Side-chain replacements in a minibinder designed against ApaG

The target is protein ApaG from Rhodospirillales.

Target sequence: MCDPNPAWRHCDQGRGPSFYRHVCQHHTIDDPLMSDDNTYVCVTRHIRVTVQPIYLADQSRPDGHHFVWAYRVCIANEGSSTVQLLQRTWHITNALGHTQHIHGDGVVGEQPVLEPGEEFNYTSGTPLDTPSGFMHGTYHMIETSSGEAFDITIPAFSLDSPHQNTKLH

Starting binder sequence: MKELNRLHFALMKAARNGDREEAIKLTGQMKELAKKMGEPKLAEASEKLRQAYKNGASEEEVDRRMDAVDDQIARAAARHGPP

Structure prediction before any mutation:
């Protein structure tokens, strides 16, 4: 059946409104030294959002139900207009289906302005009380010349750890 | 974590641009910030990268040291930053 990681890979190119469509991919490489390993990508209105989650075993305490990830984010403006990130929304779901919602101004204290060809990179993190889960969300943007507000998709990505089990269901 | 992410992004730009003197400066600032944040492994990784730049180390060694800094920043982000 469907792999939970490629839910966003099933994008229908050329259908729906062109301004709000997005394309998502999950890229996995078996070389652990490659920076692109286990990356998730969505492109919305020519703005590429790339996320690479990283499980942090040394900060996790499985006996205490505390599992920690970092995630690296790149937001790249591949379009022809200057845009600015104003707000972010995250939905963080653990293995029990419990979802945390986060909404706030900017990312890491910044509201980056991205001219064509520019990118913004940041790293952040999140704990879960289960050994697996997933995150997805939205960056809320404006096009600076027109003042038009629009949303770009943060790809859904798995938060995986060595402590999650393959169920025999 | 705002200042650490700013230094990290600036360091990546300096590396891409081949700006060795800026990279030396930024790794020094990162080392001092890491000490203040209670991140001794990040401080150590920053100093090793700084020395690699100062000594004119090979691109391969600089890349290895940069990877170590990137790894420690991810670990610091998990301890200090919100989602």

All structures and changes in binding described here are computed predictions, and none has been confirmed by measurement.

For the first variant, M12V+T27S, the prediction is that binding goes up from the starting design. Binder positions 12, in helix 1, and 27, in helix 2, have no persistent contact with the target before or after replacement. The contacts therefore do not explain the gain, and neither replacement can be credited alone. Both are carried forward, and this variant becomes the current lead.

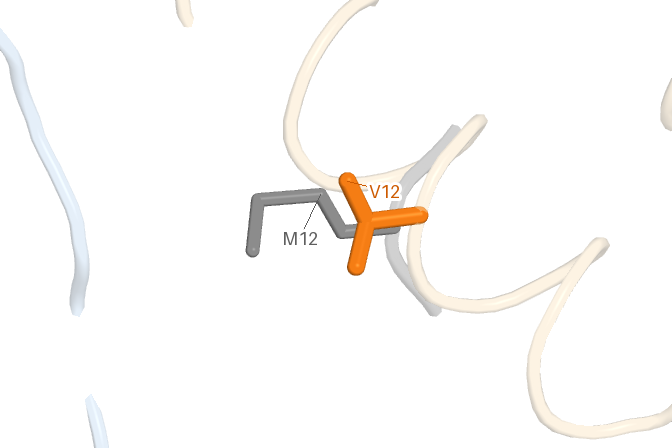
M12V, with the old side chain in gray and the new one in orange; target residues, blue in other close-ups, are too distant to be drawn. Here and below, any dashes link polar atoms that lie close in one sampled model; the text follows the consensus of the predictions, so the two can differ.

Relative to the current lead, N5F is predicted to make the interaction much weaker. In helix 1, N5 lies against target V108 and Y122 and hydrogen-bonds to the backbone of target N121. With phenylalanine there, the binder cannot be placed reliably. The ring cannot supply that hydrogen bond and is probably too large for the site.

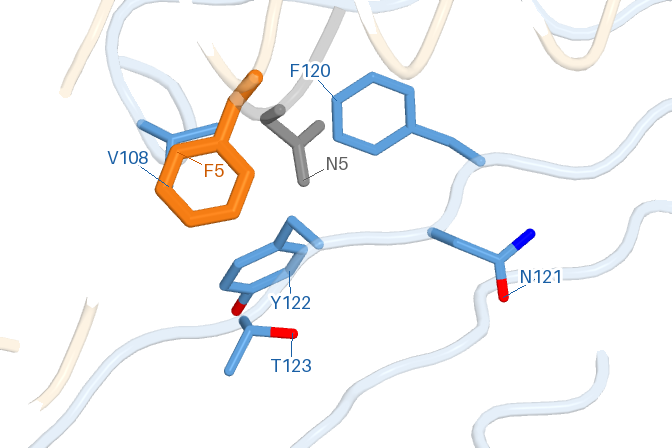
N5F, shown with target V108, F120, N121, Y122 and T123.

In the R75F variant, the binder's modelled hold on the target is much weaker. R75, in helix 4, rests on target L56, forms a salt bridge with target D58 and has a backbone hydrogen bond to target Q59. The variant adopts no well-defined position on the target. Phenylalanine could in principle cover the leucine, so losing the charge pair is a plausible cause.

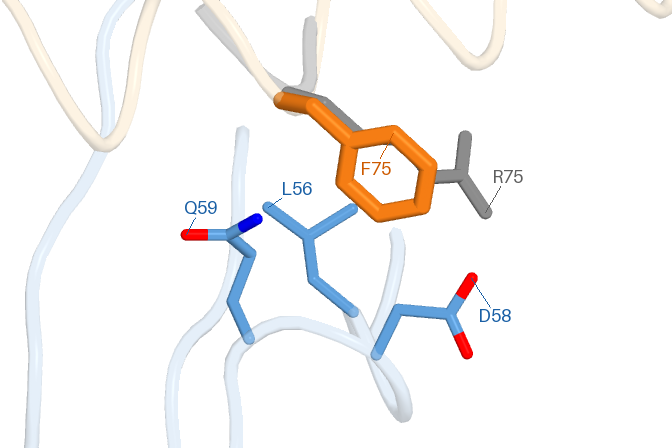
R75F beside target L56, D58 and Q59.

The computed call for K2E is that binding falls sharply. Near the start of helix 1, K2 contacts target E110, whereas the glutamate lies against target G109. Binder N5 also loses its hydrogen bond to target N121. Repulsion between the two glutamates may shift this end of the helix.

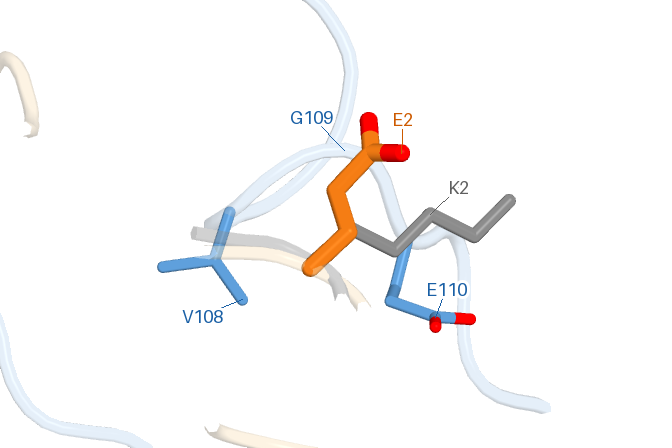
K2E, with target V108, G109 and E110.

Compared with the current lead, A78I is expected to weaken the interaction greatly. A78, in helix 4, only grazes target L56, Q59, V68, W69 and G125. Although this might suggest a cavity to fill, isoleucine leaves the binder without a dependable placement, so the space is probably too small for it.

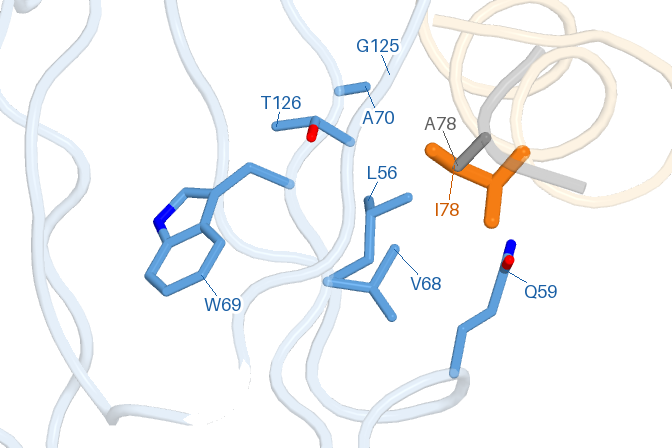
A78I among target L56, Q59, V68, W69, A70 and G125.

In the F9M variant, the predicted hold on the target is much stronger. F9, in helix 1, contacts target N121, while methionine reaches both F120 and N121. Elsewhere, binder R16 gains a hydrogen bond to the backbone of target Y20, and binder D63 a salt bridge with target R15. The flexible chain may fit this strand better than a rigid ring, letting the binder settle differently. F9M joins the current lead.

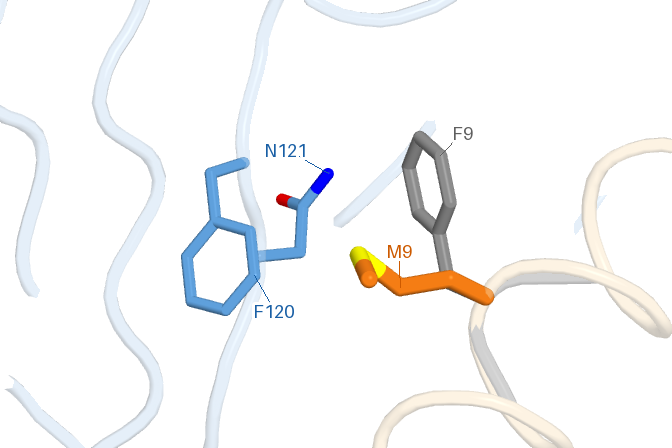
F9M against target F120 and N121, with the earlier binder superimposed on the new pose.

For N5F+P83I, the prediction is that binding drops steeply. In the current lead, N5 hydrogen-bonds to target N121, while P83, ending the binder's C-terminal loop, contacts target I92 and I102 and has a backbone hydrogen bond to target R88. No reliable arrangement emerges for the variant. N5F alone has the same effect in an earlier lead and is probably sufficient here, so little is learned about P83I.

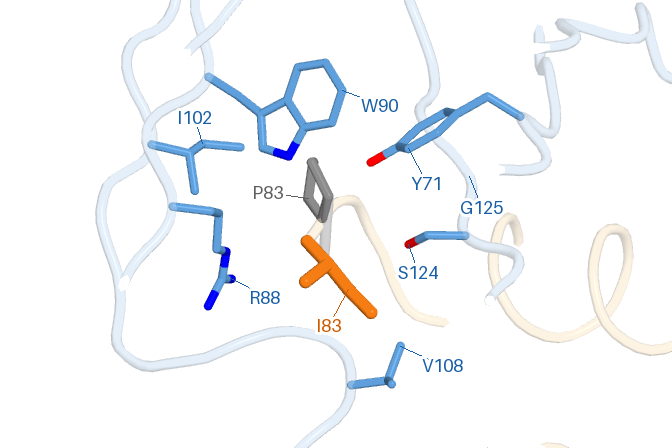
P83I from N5F+P83I, with target Y71, R88, W90, I102 and S124.

Relative to the current lead, R16N+R79L makes the modelled interaction weaker. R16, in helix 1, hydrogen-bonds to the backbone of target Y20 and forms a salt bridge with target E119; the shorter, neutral asparagine merely brushes target R21. In helix 4, leucine preserves the contact of R79 with target Q59. The contacts point to position 16, although the pair does not isolate it.

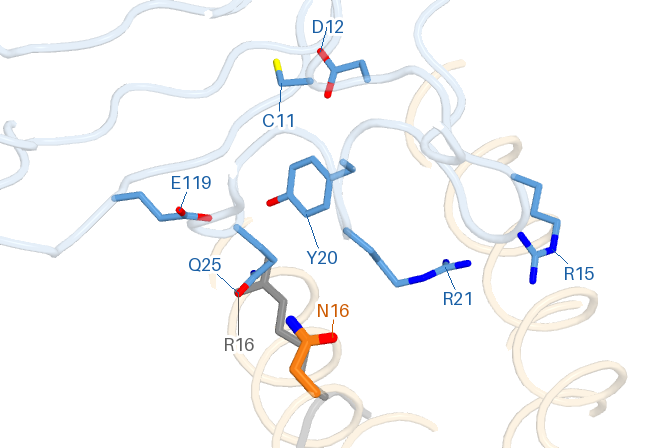
R16N near target R15, Y20, R21 and E119.

In the R6K+A78V variant, the computed hold is essentially unchanged. Lysine at position 6 in helix 1 still touches target E110 but lacks the arginine's salt bridge. Valine turns the glancing contacts of A78 into packing against target L56, V68 and A70, and binder R75 takes over from R79 in resting on target Q59. A gain and a loss may cancel, or both may be small. Neither replacement is kept.

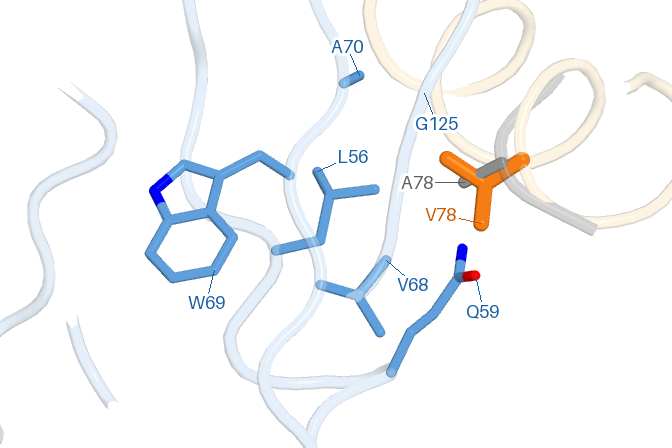
A78V among target L56, Q59, V68, W69, A70 and G125.

The predicted call for D70G+A77I is that binding is far down. Both positions are in helix 4, where D70 lightly touches target R72 and A77 sits against target T123 and S124. The variant has no trustworthy bound position. Glycine may destabilize the helix, and isoleucine may crowd the target strand, but these effects cannot be separated.

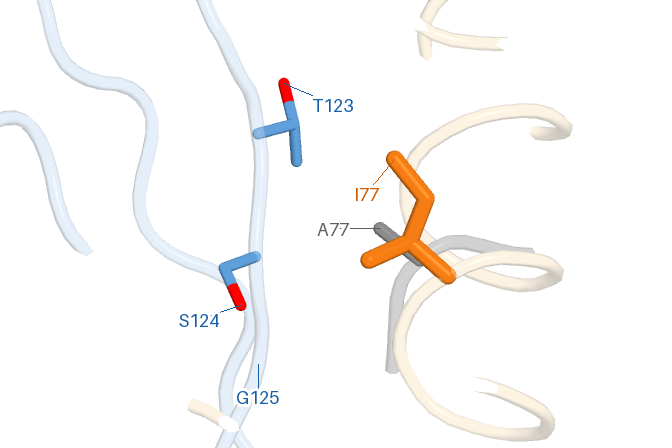
A77I facing target T123, S124 and G125.

Against the current lead, E59D+D70L is predicted to make the interaction much weaker. Shortening E59 in helix 4 removes its salt bridge with target R15. L70 has a backbone hydrogen bond to target R72, but binder D71 loses its salt bridge with that arginine, and binder H8 leaves target Y20. Poorer pairing with the target's arginines may contribute, through either replacement or both.

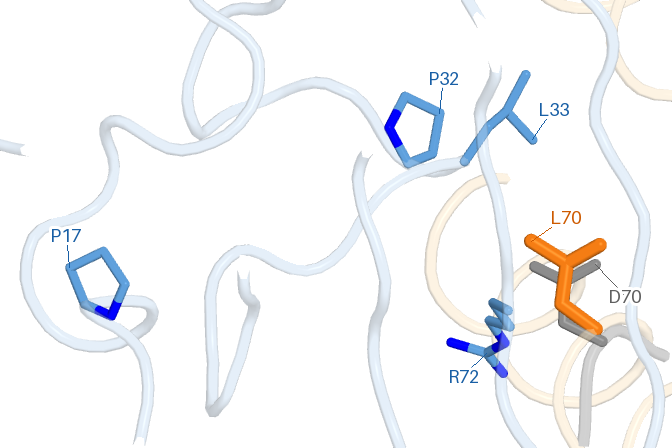
D70L, with target P17, P32, L33 and R72.

In the P83I variant, the binder's expected hold is about the same. The terminal isoleucine keeps the proline's contacts with target R88, I92 and I102 and adds target W90 and T126. However, binder D63 and D71 lose their salt bridges with target R15 and R72, respectively, which may offset the wider packing. P83I is not kept, and its neutrality supports N5F as the harmful member of the earlier pair.

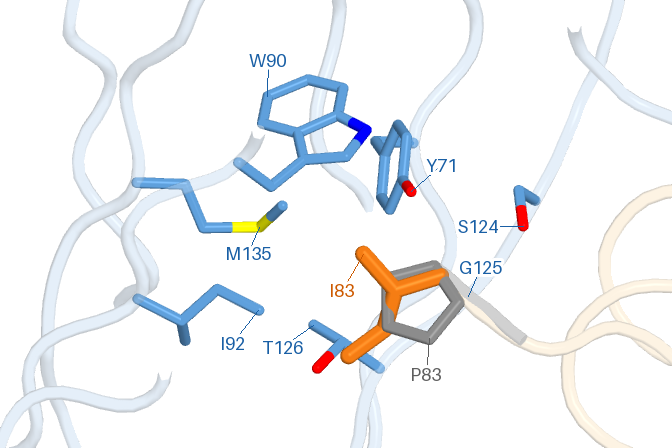
P83I alone, with target Y71, W90, I92, T126 and M135.

For K2G+R16P, the computed result is that binding goes down. Glycine exchanges the lysine's contact with target E110 for a hydrogen bond between its backbone and that of target V108. Proline loses the arginine's links to target Y20 and E119 and, lacking an amide hydrogen, may distort helix 1. Each replacement removes a positive charge near a target glutamate, so either could be responsible.

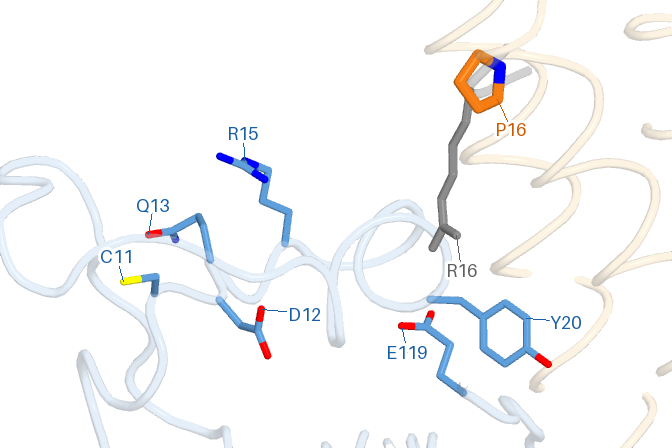
R16P near target C11, D12, Q13, R15, Y20 and E119.

Relative to the current lead, V12F+A78Q makes the predicted interaction much weaker. In this lead V12 contacts target Y20, whereas phenylalanine meets target M1. Q78 lies against target L56, Q59 and V68 and hydrogen-bonds to the backbone of target T126. Meanwhile, binder H8 and R16 lose target Y20, and binder D63 loses target R15. One or both larger side chains may gain local contacts by displacing the binder.

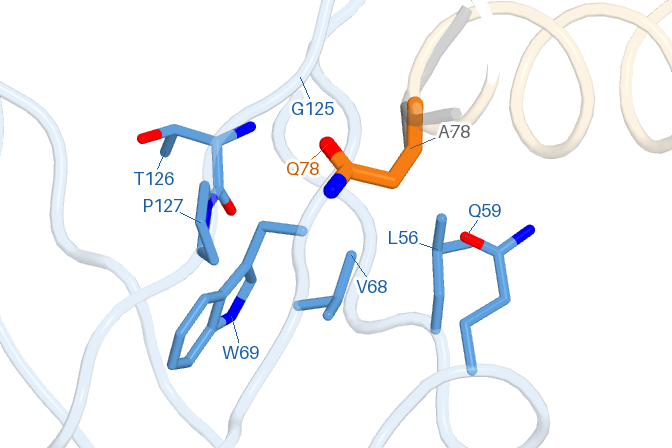
A78Q among target L56, Q59, V68, W69 and T126.

In the M9L+D70E variant, the modelled hold is effectively unchanged. Leucine contacts target F120 and N121 as methionine does, and E70 retains the negative charge while gaining a backbone hydrogen bond to target R72. Binder V12 and R16 lose target Y20, and R16 also loses target E119, suggesting that these contacts are dispensable or compensated here. The current lead stays as it is.

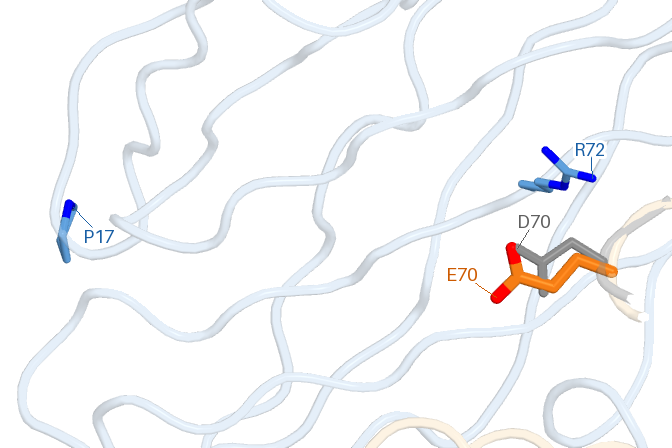
D70E beside target P17 and R72.

The call for A74D+P82G is that predicted binding is up. A74, in helix 4, only skims target I54, L56, A70 and T123; aspartate rests on target A70 and forms a salt bridge with target R72. In the terminal loop, G82 keeps the proline's backbone hydrogen bond to target S124. Binder P83 now also reaches target W90 and T126, and binder R75 settles against target Q59, although binder D63 loses target R15. The new charge pair, a more flexible tail or both may account for the gain. Both replacements enter the current lead.

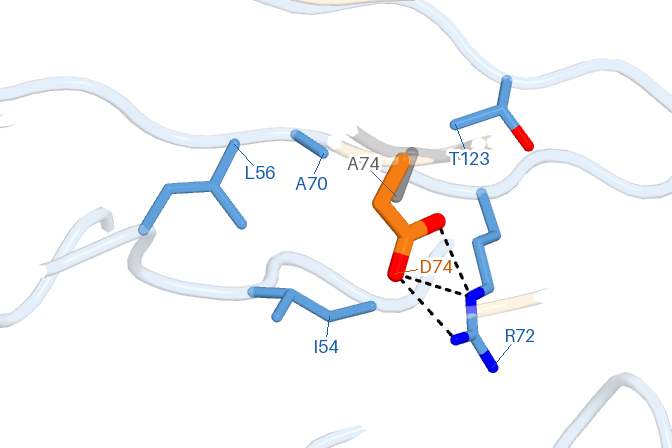
A74D, with target I54, L56, A70, R72 and T123.

Compared with the current lead, H8M+A78S is computed to weaken the interaction. H8, in helix 1, has no lasting target contact in this lead, while methionine touches target R9. S78 hydrogen-bonds to target Q59, which alanine only grazes. Binder D70 gains contact with target R72, but binder R6 loses target E110. That loss, or burial of a hydroxyl among largely nonpolar neighbors, may outweigh the additions; neither replacement is isolated.

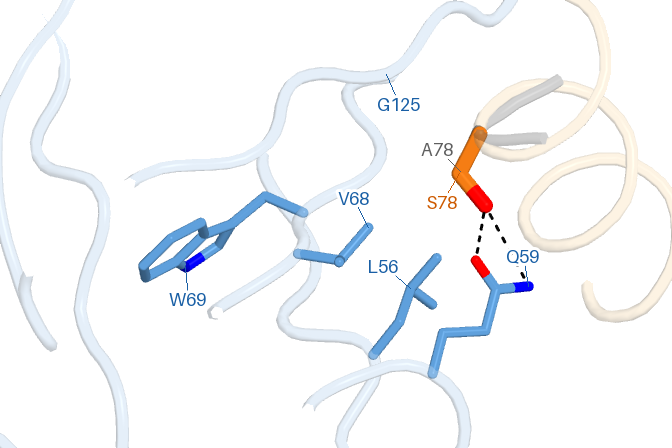
A78S among target L56, Q59, V68, W69 and G125.

In the K2L+P83I variant, the predicted hold is weaker. Leucine still touches target E110 but offers no complementary charge. I83 retains the proline's contacts and adds backbone hydrogen bonds to target S124 and G125. Because P83I alone is neutral in an earlier lead, K2L is the likelier cause, though the neighboring G82 could alter how isoleucine behaves. Neither replacement is kept.

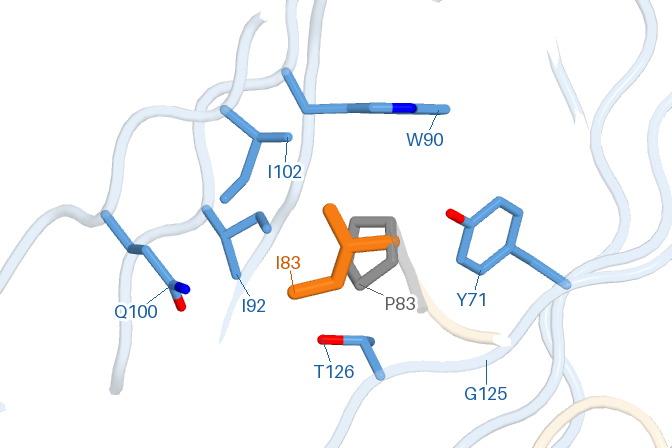
P83I from K2L+P83I, with target W90, I92, I102, G125 and T126.

The best design overall carries F9M+M12V+T27S+A74D+P82G. It is predicted to bind much better than the starting design, and its interface is modelled with confidence.

Final binder sequence: MKELNRLHMALVKAARNGDREEAIKLSGQMKELAKKMGEPKLAEASEKLRQAYKNGASEEEVDRRMDAVDDQIDRAAARHGGP

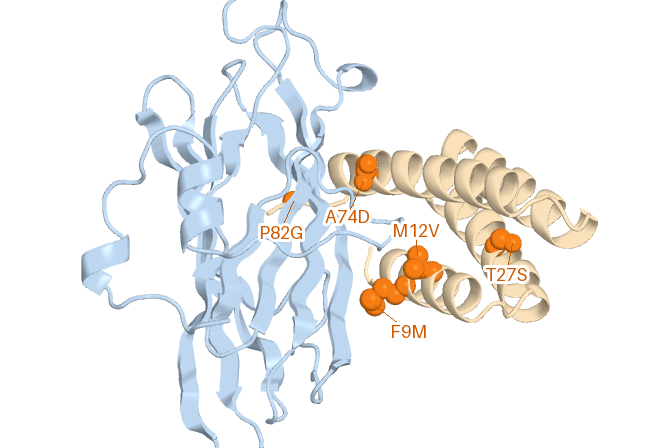
The final complex, with the target in pale blue, the binder in pale orange and side chains that differ from the start as orange spheres.

The predictions favor a binder that meets ApaG through helix 1, helix 4 and the terminal loop. In helix 1, they favor positive residues at positions 2 and 6 beside target E110, and asparagine at 5 to bond with the backbone of target N121. Position 9 suits a nonaromatic hydrophobic chain against target F120 and N121: methionine gives the only gain traced to a single replacement, and leucine appears tolerated. Arginine at 16 pairs with target E119, although the evidence for its importance is mixed.

In helix 4, the favored pattern is acidic residues at 71 and 74 around target R72, probably also at 70, with arginine at 75 for target D58 and small nonpolar residues at 77 and 78. In the loop, G82 and P83 provide backbone hydrogen bonds to target S124 and R88, and P83 covers target W90, I92 and I102. The benefits of A74D+P82G and M12V+T27S are seen only as pairs.

The predictions argue against phenylalanine at binder positions 5 and 75, glutamate at 2 and isoleucine at 78. Less certainly, because the replacements come in pairs, they disfavor neutral residues at 2, 16 and 70, added bulk at 77 and polar residues at 78. Extra contacts at one position are a poor guide to predicted affinity when contacts elsewhere are lost.